# Designing a nanobody against a DUF4177 domain-containing protein

How does a binder grip a surface that is both acidic and greasy? On this DUF4177 domain-containing protein from Lewinellaceae, the site mixes carboxylates with aliphatic side chains along a helical stretch, next to a loop and a strand. Covering it means burying hydrocarbon without leaving charges stranded away from water.

Every structure here is predicted, and every binding verdict comes from scoring those structures, not from measurement.

Target sequence: MNLKKYEYKIVEATRKGKWQSEIDVDANEDILIGLGLEGWELIQVSPHVQNNGLTAYLYYLKRELPPEDLV

Starting nanobody: QVQLVESGGGSVQAGGSLRLSCAASGRTSSINYIAWFRQAPGKERENVAVIRLSRDKTYYAESVKGRFTISRDNAKNTVYLQMNSLKPEDTAVYYCAAIVSKTMFTITESSADYWGQGTQVTVSS

In silico complex, binder last:
């Protein structure tokens, strides 16, 4: 029986500017495609309203560790 | 509504080259991305290259970067994967996949709306 092990990553969605909640769609597409090519799976996107009233969006990702790396 | 047919697979010695084709038919104007995946025996299917059709933007896994190149021929509705400097580790069944819908996502096996049947690539040492 092979136990699968995972590593996790949280990435903030790139916004169009530091003082804007609007995300930069093209930049985020590039980031997510690149992460997928390295085995990352997007599992959740969560909004986070900050104290200054802006919304940050967080990407929660997982990736299966290779069995050789579990020693 | 979309059909994909891969071709160009075969056997080659290490250091050699192959060019795979993915011919698309049907409602091809709805396709946003074409991705190449591969699956070696006993392994999970992995994404190796992506083309964003609206801007001809290409993305590559680190394991193939510099060796593999995606291009396309719009007149033939065909995407190519040029594979150079092939290694035994590149041995796999290669699949093209079409992604029609787009949401905030990574491109994984579950992202694809349509798949080809695959073409075998074998690289001998």

Numbering is sequential along each chain, not an antibody scheme. All edits are to the binder. Each design is built on and compared with the baseline, the best design so far, which begins as the starting nanobody.

## Y33->D + R52->H + F105->L + T106->Y

Y33 (CDR1) hydrogen-bonds to target E29 and rests on I33, while R52 (CDR2) pairs with target D26 and E29. In CDR3, F105 grazes target L32 and L42, and T106 lies on L32 and G36, hydrogen-bonding to the W40 and L42 backbone. What happens when all four change?

Result: The design is far less likely to bind, by the model, and has no reliable pose. Added acid and lost positive charge near E29 could be responsible, as could bulk at 106.

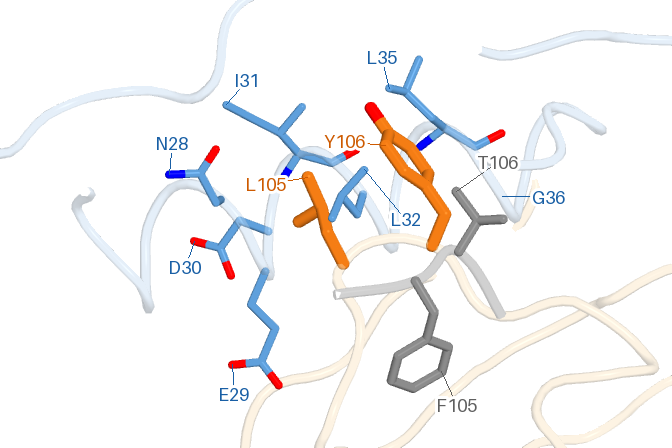
T106->Y and F105->L overlaid on the earlier pose near target L32, L35 and G36, with old side chains gray, new ones orange and target residues blue. Throughout, dashed lines are the polar contacts of just the one model drawn; only those that persist from model to model count as bonds in the text.

## Y59->M

Y59 in CDR2 hydrogen-bonds to target D30 and packs against D30 and I33. How does methionine compare?

Result: Predicted binding is essentially unchanged, and the baseline stays. Methionine keeps the packing without the hydrogen bond. Binder K57 loses its salt bridge to D30, while binder E62 no longer sits near like-charged target E38, so losses and gains may offset.

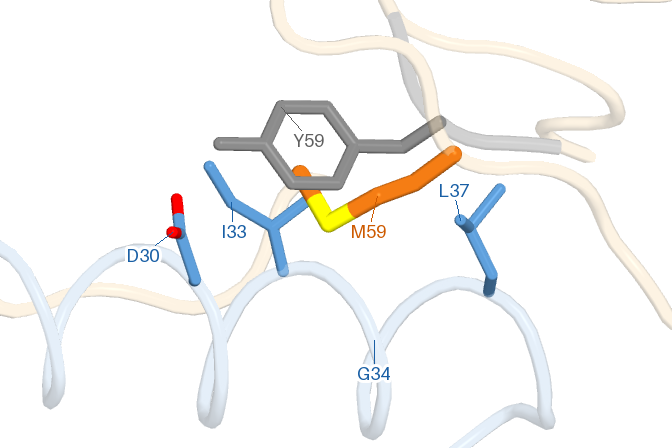
Y59->M beside target D30, I33 and L37.

## F105->I

F105 only brushes target L32 and L42. What does a branched aliphatic side chain do here?

Result: The edit is expected to enhance affinity and joins the baseline. I105 itself just grazes target L32 and I33, but binder M104 gains packing on E29 and T106 on L42, although E62 loses a backbone hydrogen bond to target E38. Removing the ring may let CDR3 settle closer.

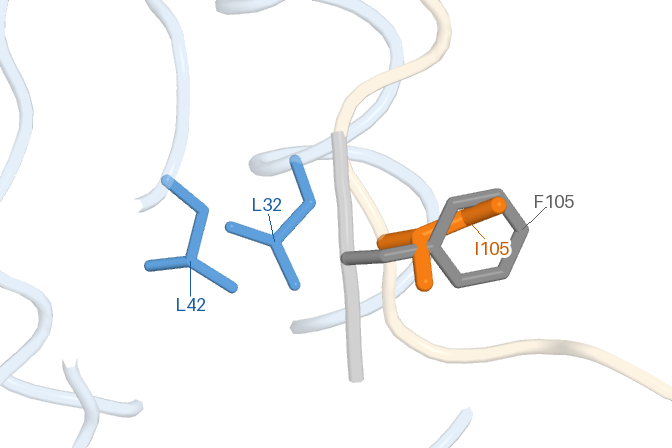
F105->I near target L32 and L42.

## Y33->F + K57->M + Y59->Q + T106->K

Y33 and Y59 hydrogen-bond to target E29 and D30, K57 in CDR2 pairs with D30, and T106 binds the L42 backbone. How does this combination fare?

Result: Predicted binding is sharply reduced, with no dependable pose. The edits remove partners for the acids and put a long, charged side chain beside target leucines, but their effects cannot be separated.

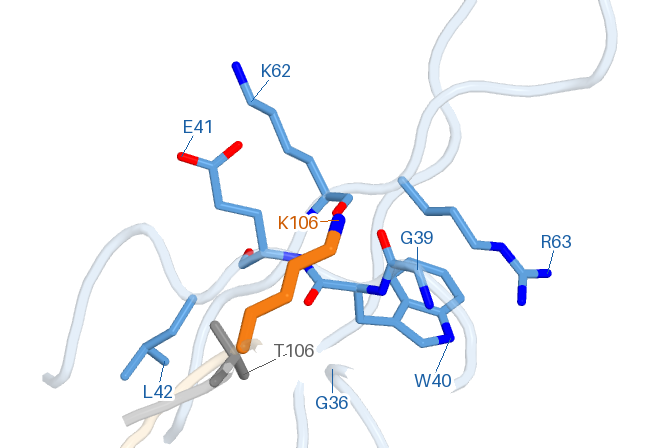
T106->K superposed on the earlier pose near target G36, W40, E41 and L42.

## Y33->L

Y33 packs on target E29 and I33, hydrogen-bonding to E29. What follows from using leucine?

Result: This design is predicted to bind much more weakly. L33 still touches target I33 but loses E29 entirely. Tyrosine probably suits this spot because its ring covers hydrocarbon while its hydroxyl meets the acid.

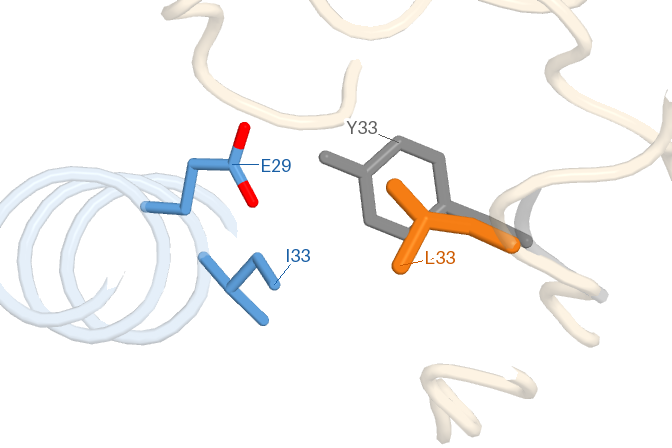
Y33->L beside target E29 and I33.

## I107->H

I107 in CDR3 makes glancing contact with target I33 and G36. What is the effect of histidine?

Result: The design is far inferior by the score, and the model cannot place it with confidence. A flat, polar ring may fit badly against this nonpolar face of the helix.

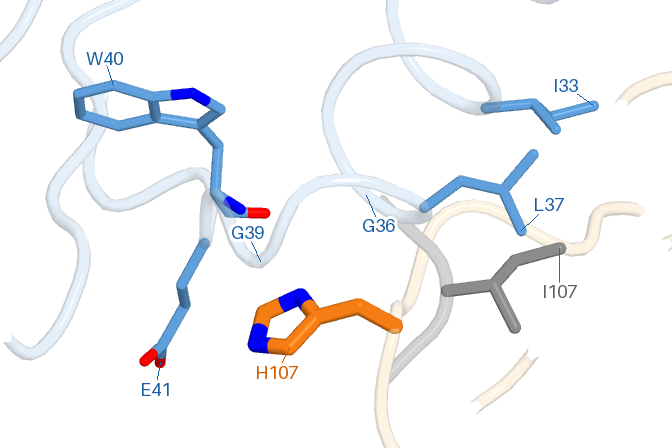
I107->H near target I33, G36 and L37.

## K57->N

K57 forms a salt bridge with target D30. How does shorter, neutral asparagine perform?

Result: The edit is expected to reduce affinity greatly, and no trustworthy pose emerges. The bridge also vanished with Y59->M at little cost, so that contact alone is not the explanation. Lysine's general positive charge near the acids may be what matters.

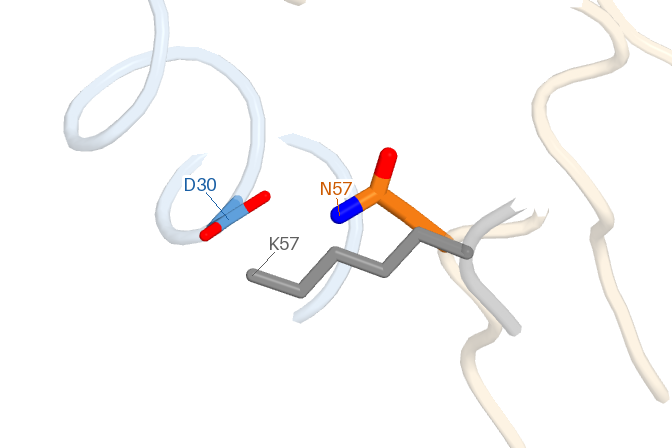
K57->N laid onto the earlier pose beside target D30.

## I107->L

I107 skims target I33 and G36. What does its isomer do?

Result: Predicted binding is reduced. L107 still brushes G36 but loses target I33. Since both leucine and histidine fall short, isoleucine's shape seems to count as well as its hydrophobicity.

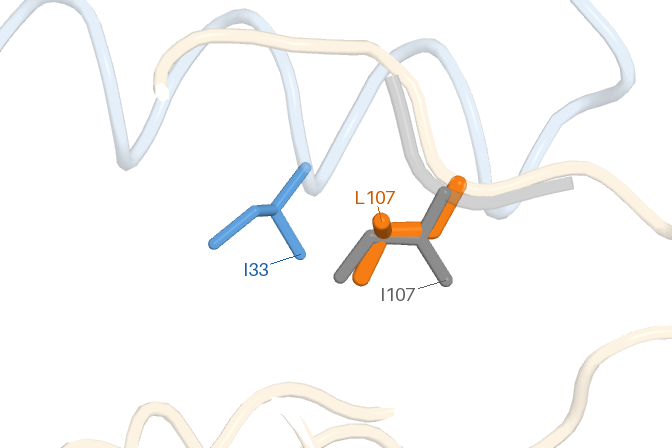
I107->L beside target I33.

## Y33->W + R55->L + I105->S + I107->V

Y33 engages target E29 and I33, R55 in CDR2 pairs with target D26, and I105 and I107 lightly touch the helix. Where do these replacements lead?

Result: By the model, the design is much less likely to bind, and its pose is uncertain. Losing the tyrosine hydroxyl, a positive charge and some CDR3 hydrocarbon could each contribute.

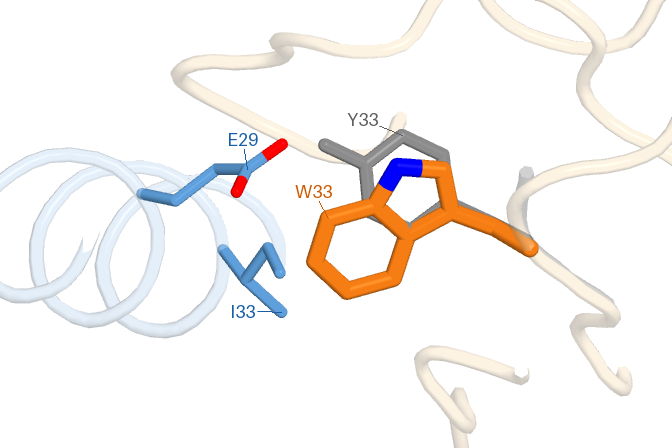
Y33->W overlaid on the earlier pose near target E29 and I33.

## M104->L

M104 in CDR3 sits against target V25, N28, E29 and L32. How does leucine compare?

Result: The design is predicted to bind more tightly and becomes the baseline. L104 touches the same residues. Binder R55 gains a salt bridge to E29 and I107 packs on target I33, while R52 lets go of D26 and V50 of L37. The less flexible leucine may seat the loop better.

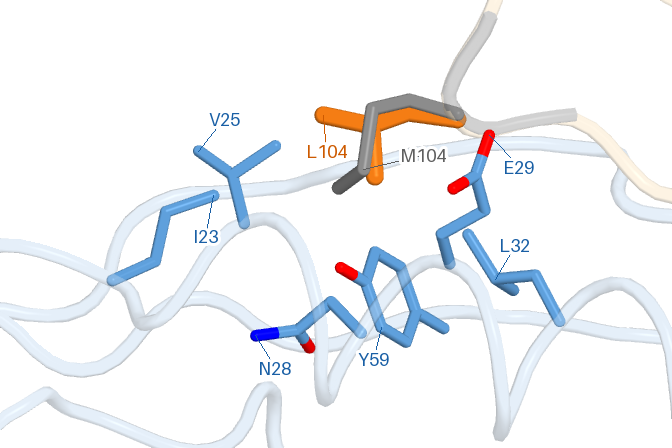
M104->L among target I23, V25, N28, E29 and L32.

## I34->M

Binder I34, in CDR1, has no persistent target contact. What happens with methionine?

Result: Predicted binding is greatly reduced. M34 makes no lasting contact either, so the contacts do not explain the drop.

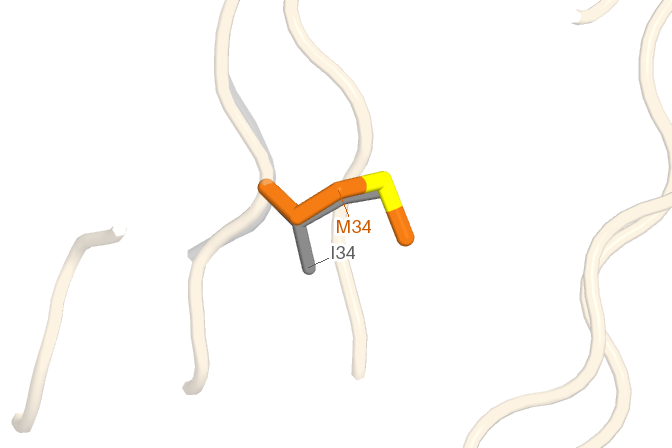
I34->M, with the old binder laid onto the new pose and no target residue near enough to draw.

## S110->R

S110 in CDR3 just reaches target E41. What does arginine do?

Result: The design is about level by the score and is not kept. R110 packs on E41 and forms a salt bridge with it, and binder T106 gains a hydrogen bond to the target W40 backbone. The cost of desolvating and ordering arginine may cancel these gains.

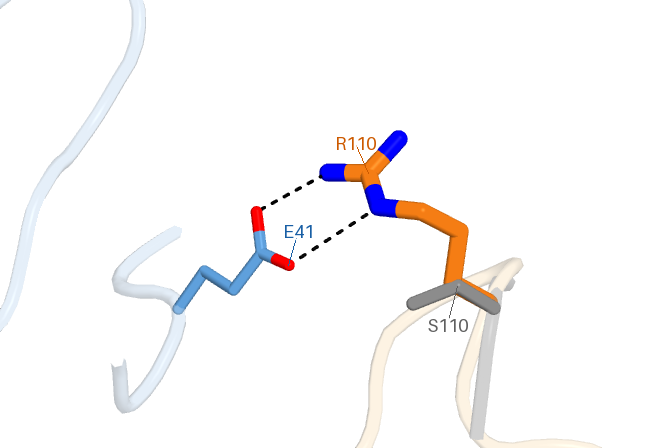
S110->R beside target E41.

## T103->R

T103 in CDR3 makes no regular contact with the target. What does arginine do in this position?

Result: A large reduction in affinity is expected. R103 forms a salt bridge with target E29, but binder L104 loses its packing on V25 and T108 on E41. The new pairing may pull CDR3 out of position.

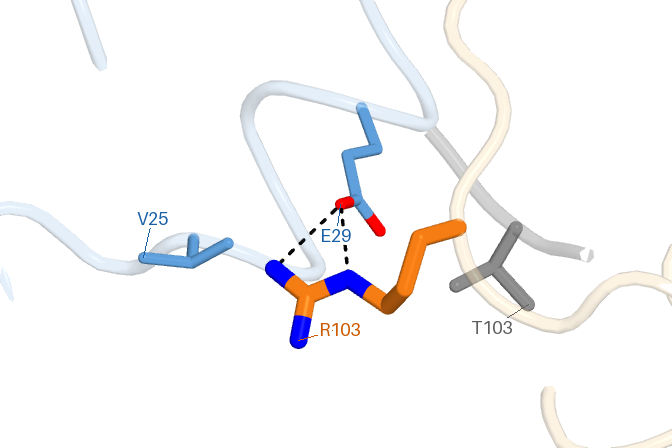
T103->R near target V25 and E29, with the old binder laid onto the new pose.

## I34->M + R52->K + R55->K + I105->L

Binder I34 has no stable target contact, R52 pairs with target E29, R55 pairs with D26, E29 and D30, and I105 grazes L32, I33 and L42. What is the net effect?

Result: Predicted binding is about the same, so the baseline stands. K52 holds E29, K55 keeps only D26, and L105 touches what I105 did. Binder S110 gains a hydrogen bond to target E41, while L104 loses V25 and L32. Why I34->M is tolerated here but not alone is unclear.

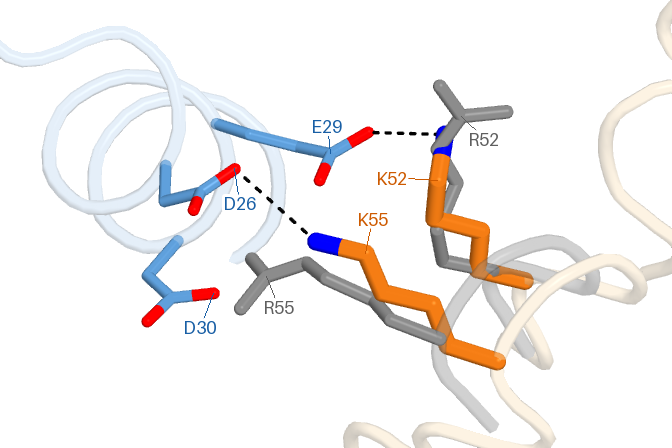
R55->K and R52->K facing target D26, E29 and D30.

## R55->K + D56->G + T108->V + A112->V

R55 pairs with target D26, E29 and D30, and T108 in CDR3 packs on target E41. Neither D56 (CDR2) nor A112 (CDR3) holds a target contact. How does this set fare?

Result: The design is superior by the score, and all four edits enter the baseline. K55 pairs with D26 and E29, and V108 covers G36, G39 and E41, while G56 and V112 make no steady contact. Binder T106 gains a hydrogen bond to the W40 backbone, and S110 one to E41. Broader packing and less negative charge near the acids may help, but no edit is isolated.

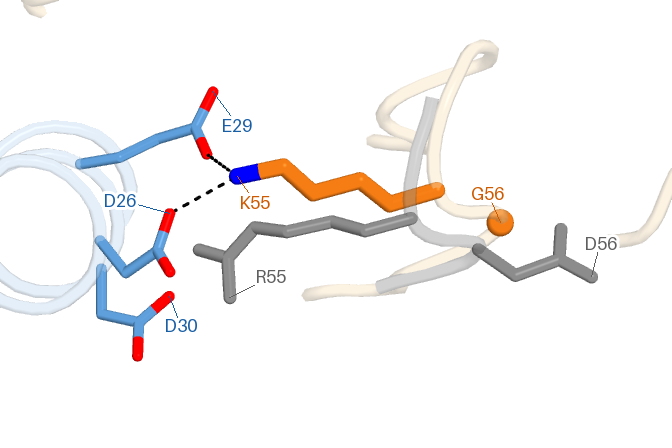
R55->K and D56->G near target D26, E29 and D30.

## Y33->S + R52->K + L104->T + T106->I

Y33 and R52 engage target E29, L104 covers V25 through L32 along one helix face, and T106 bonds to the W40 and L42 backbone. What do these edits do together?

Result: Much weaker binding is predicted, with no convincing pose. R52->K is tolerated in an earlier combination, so smaller side chains at 33 and 104 and the missing hydroxyl at 106 are likelier causes.

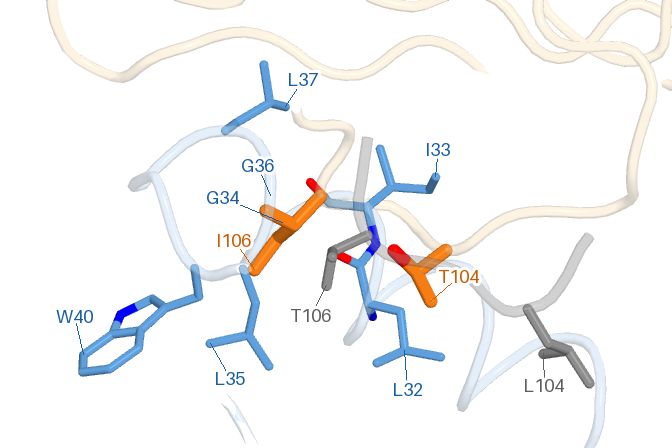
T106->I and L104->T superposed on the earlier pose near target L32, I33, G36 and W40.

## T106->R

T106 nestles against target L32, G36, W40 and L42, hydrogen-bonding to the W40 and L42 backbone. What happens with arginine?

Result: The model finds this design far less likely to bind and cannot settle on a pose. The niche probably needs a small hydrogen-bonding side chain, which also fits the poor outcomes of the combinations carrying tyrosine, lysine or isoleucine here.

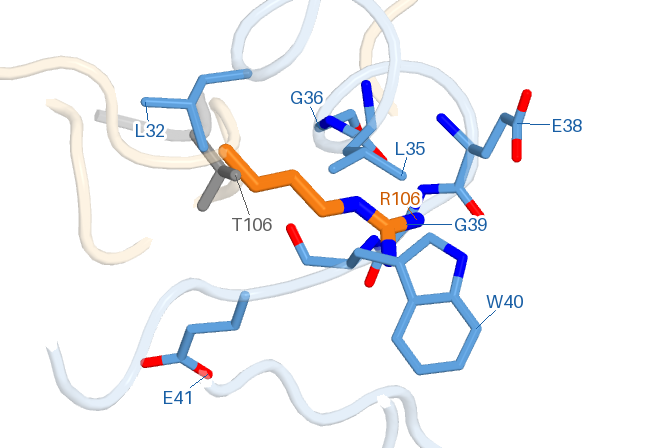
T106->R laid onto the earlier pose near target L32, G36, W40 and E41.

## The best design

The best design carries R55->K + D56->G + M104->L + F105->I + T108->V + A112->V. It is far superior to the start by the score, and its predicted interface is confident.

Final sequence: QVQLVESGGGSVQAGGSLRLSCAASGRTSSINYIAWFRQAPGKERENVAVIRLSKGKTYYAESVKGRFTISRDNAKNTVYLQMNSLKPEDTAVYYCAAIVSKTLITIVESSVDYWGQGTQVTVSS

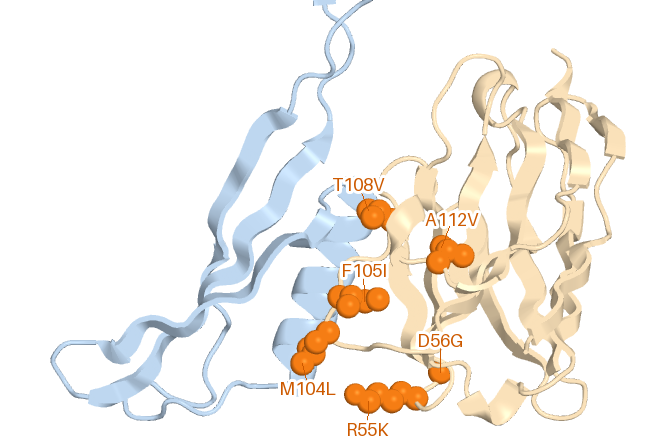
The final complex, with the target pale blue, the binder pale orange and side chains that differ from the start as orange spheres.

## What this target wants

The predictions favor positive side chains at binder positions 52, 55 and 57, facing target D26, E29 and D30, and tyrosine at 33 to span target E29 and I33. Binder position 59 accepts tyrosine or methionine.

In CDR3, they favor leucine at 104 against target V25 and L32, isoleucine at 105 and 107, and threonine at 106 to meet the W40 and L42 backbone. Valine at 108 covers target G36 and G39, though it is tested only alongside other edits.

They disfavor bulk or charge at 106, leucine at 33, asparagine at 57, and histidine or leucine at 107. An extra salt bridge is no guarantee on this acidic surface: arginine brings no predicted gain at 110 and a large predicted loss at 103.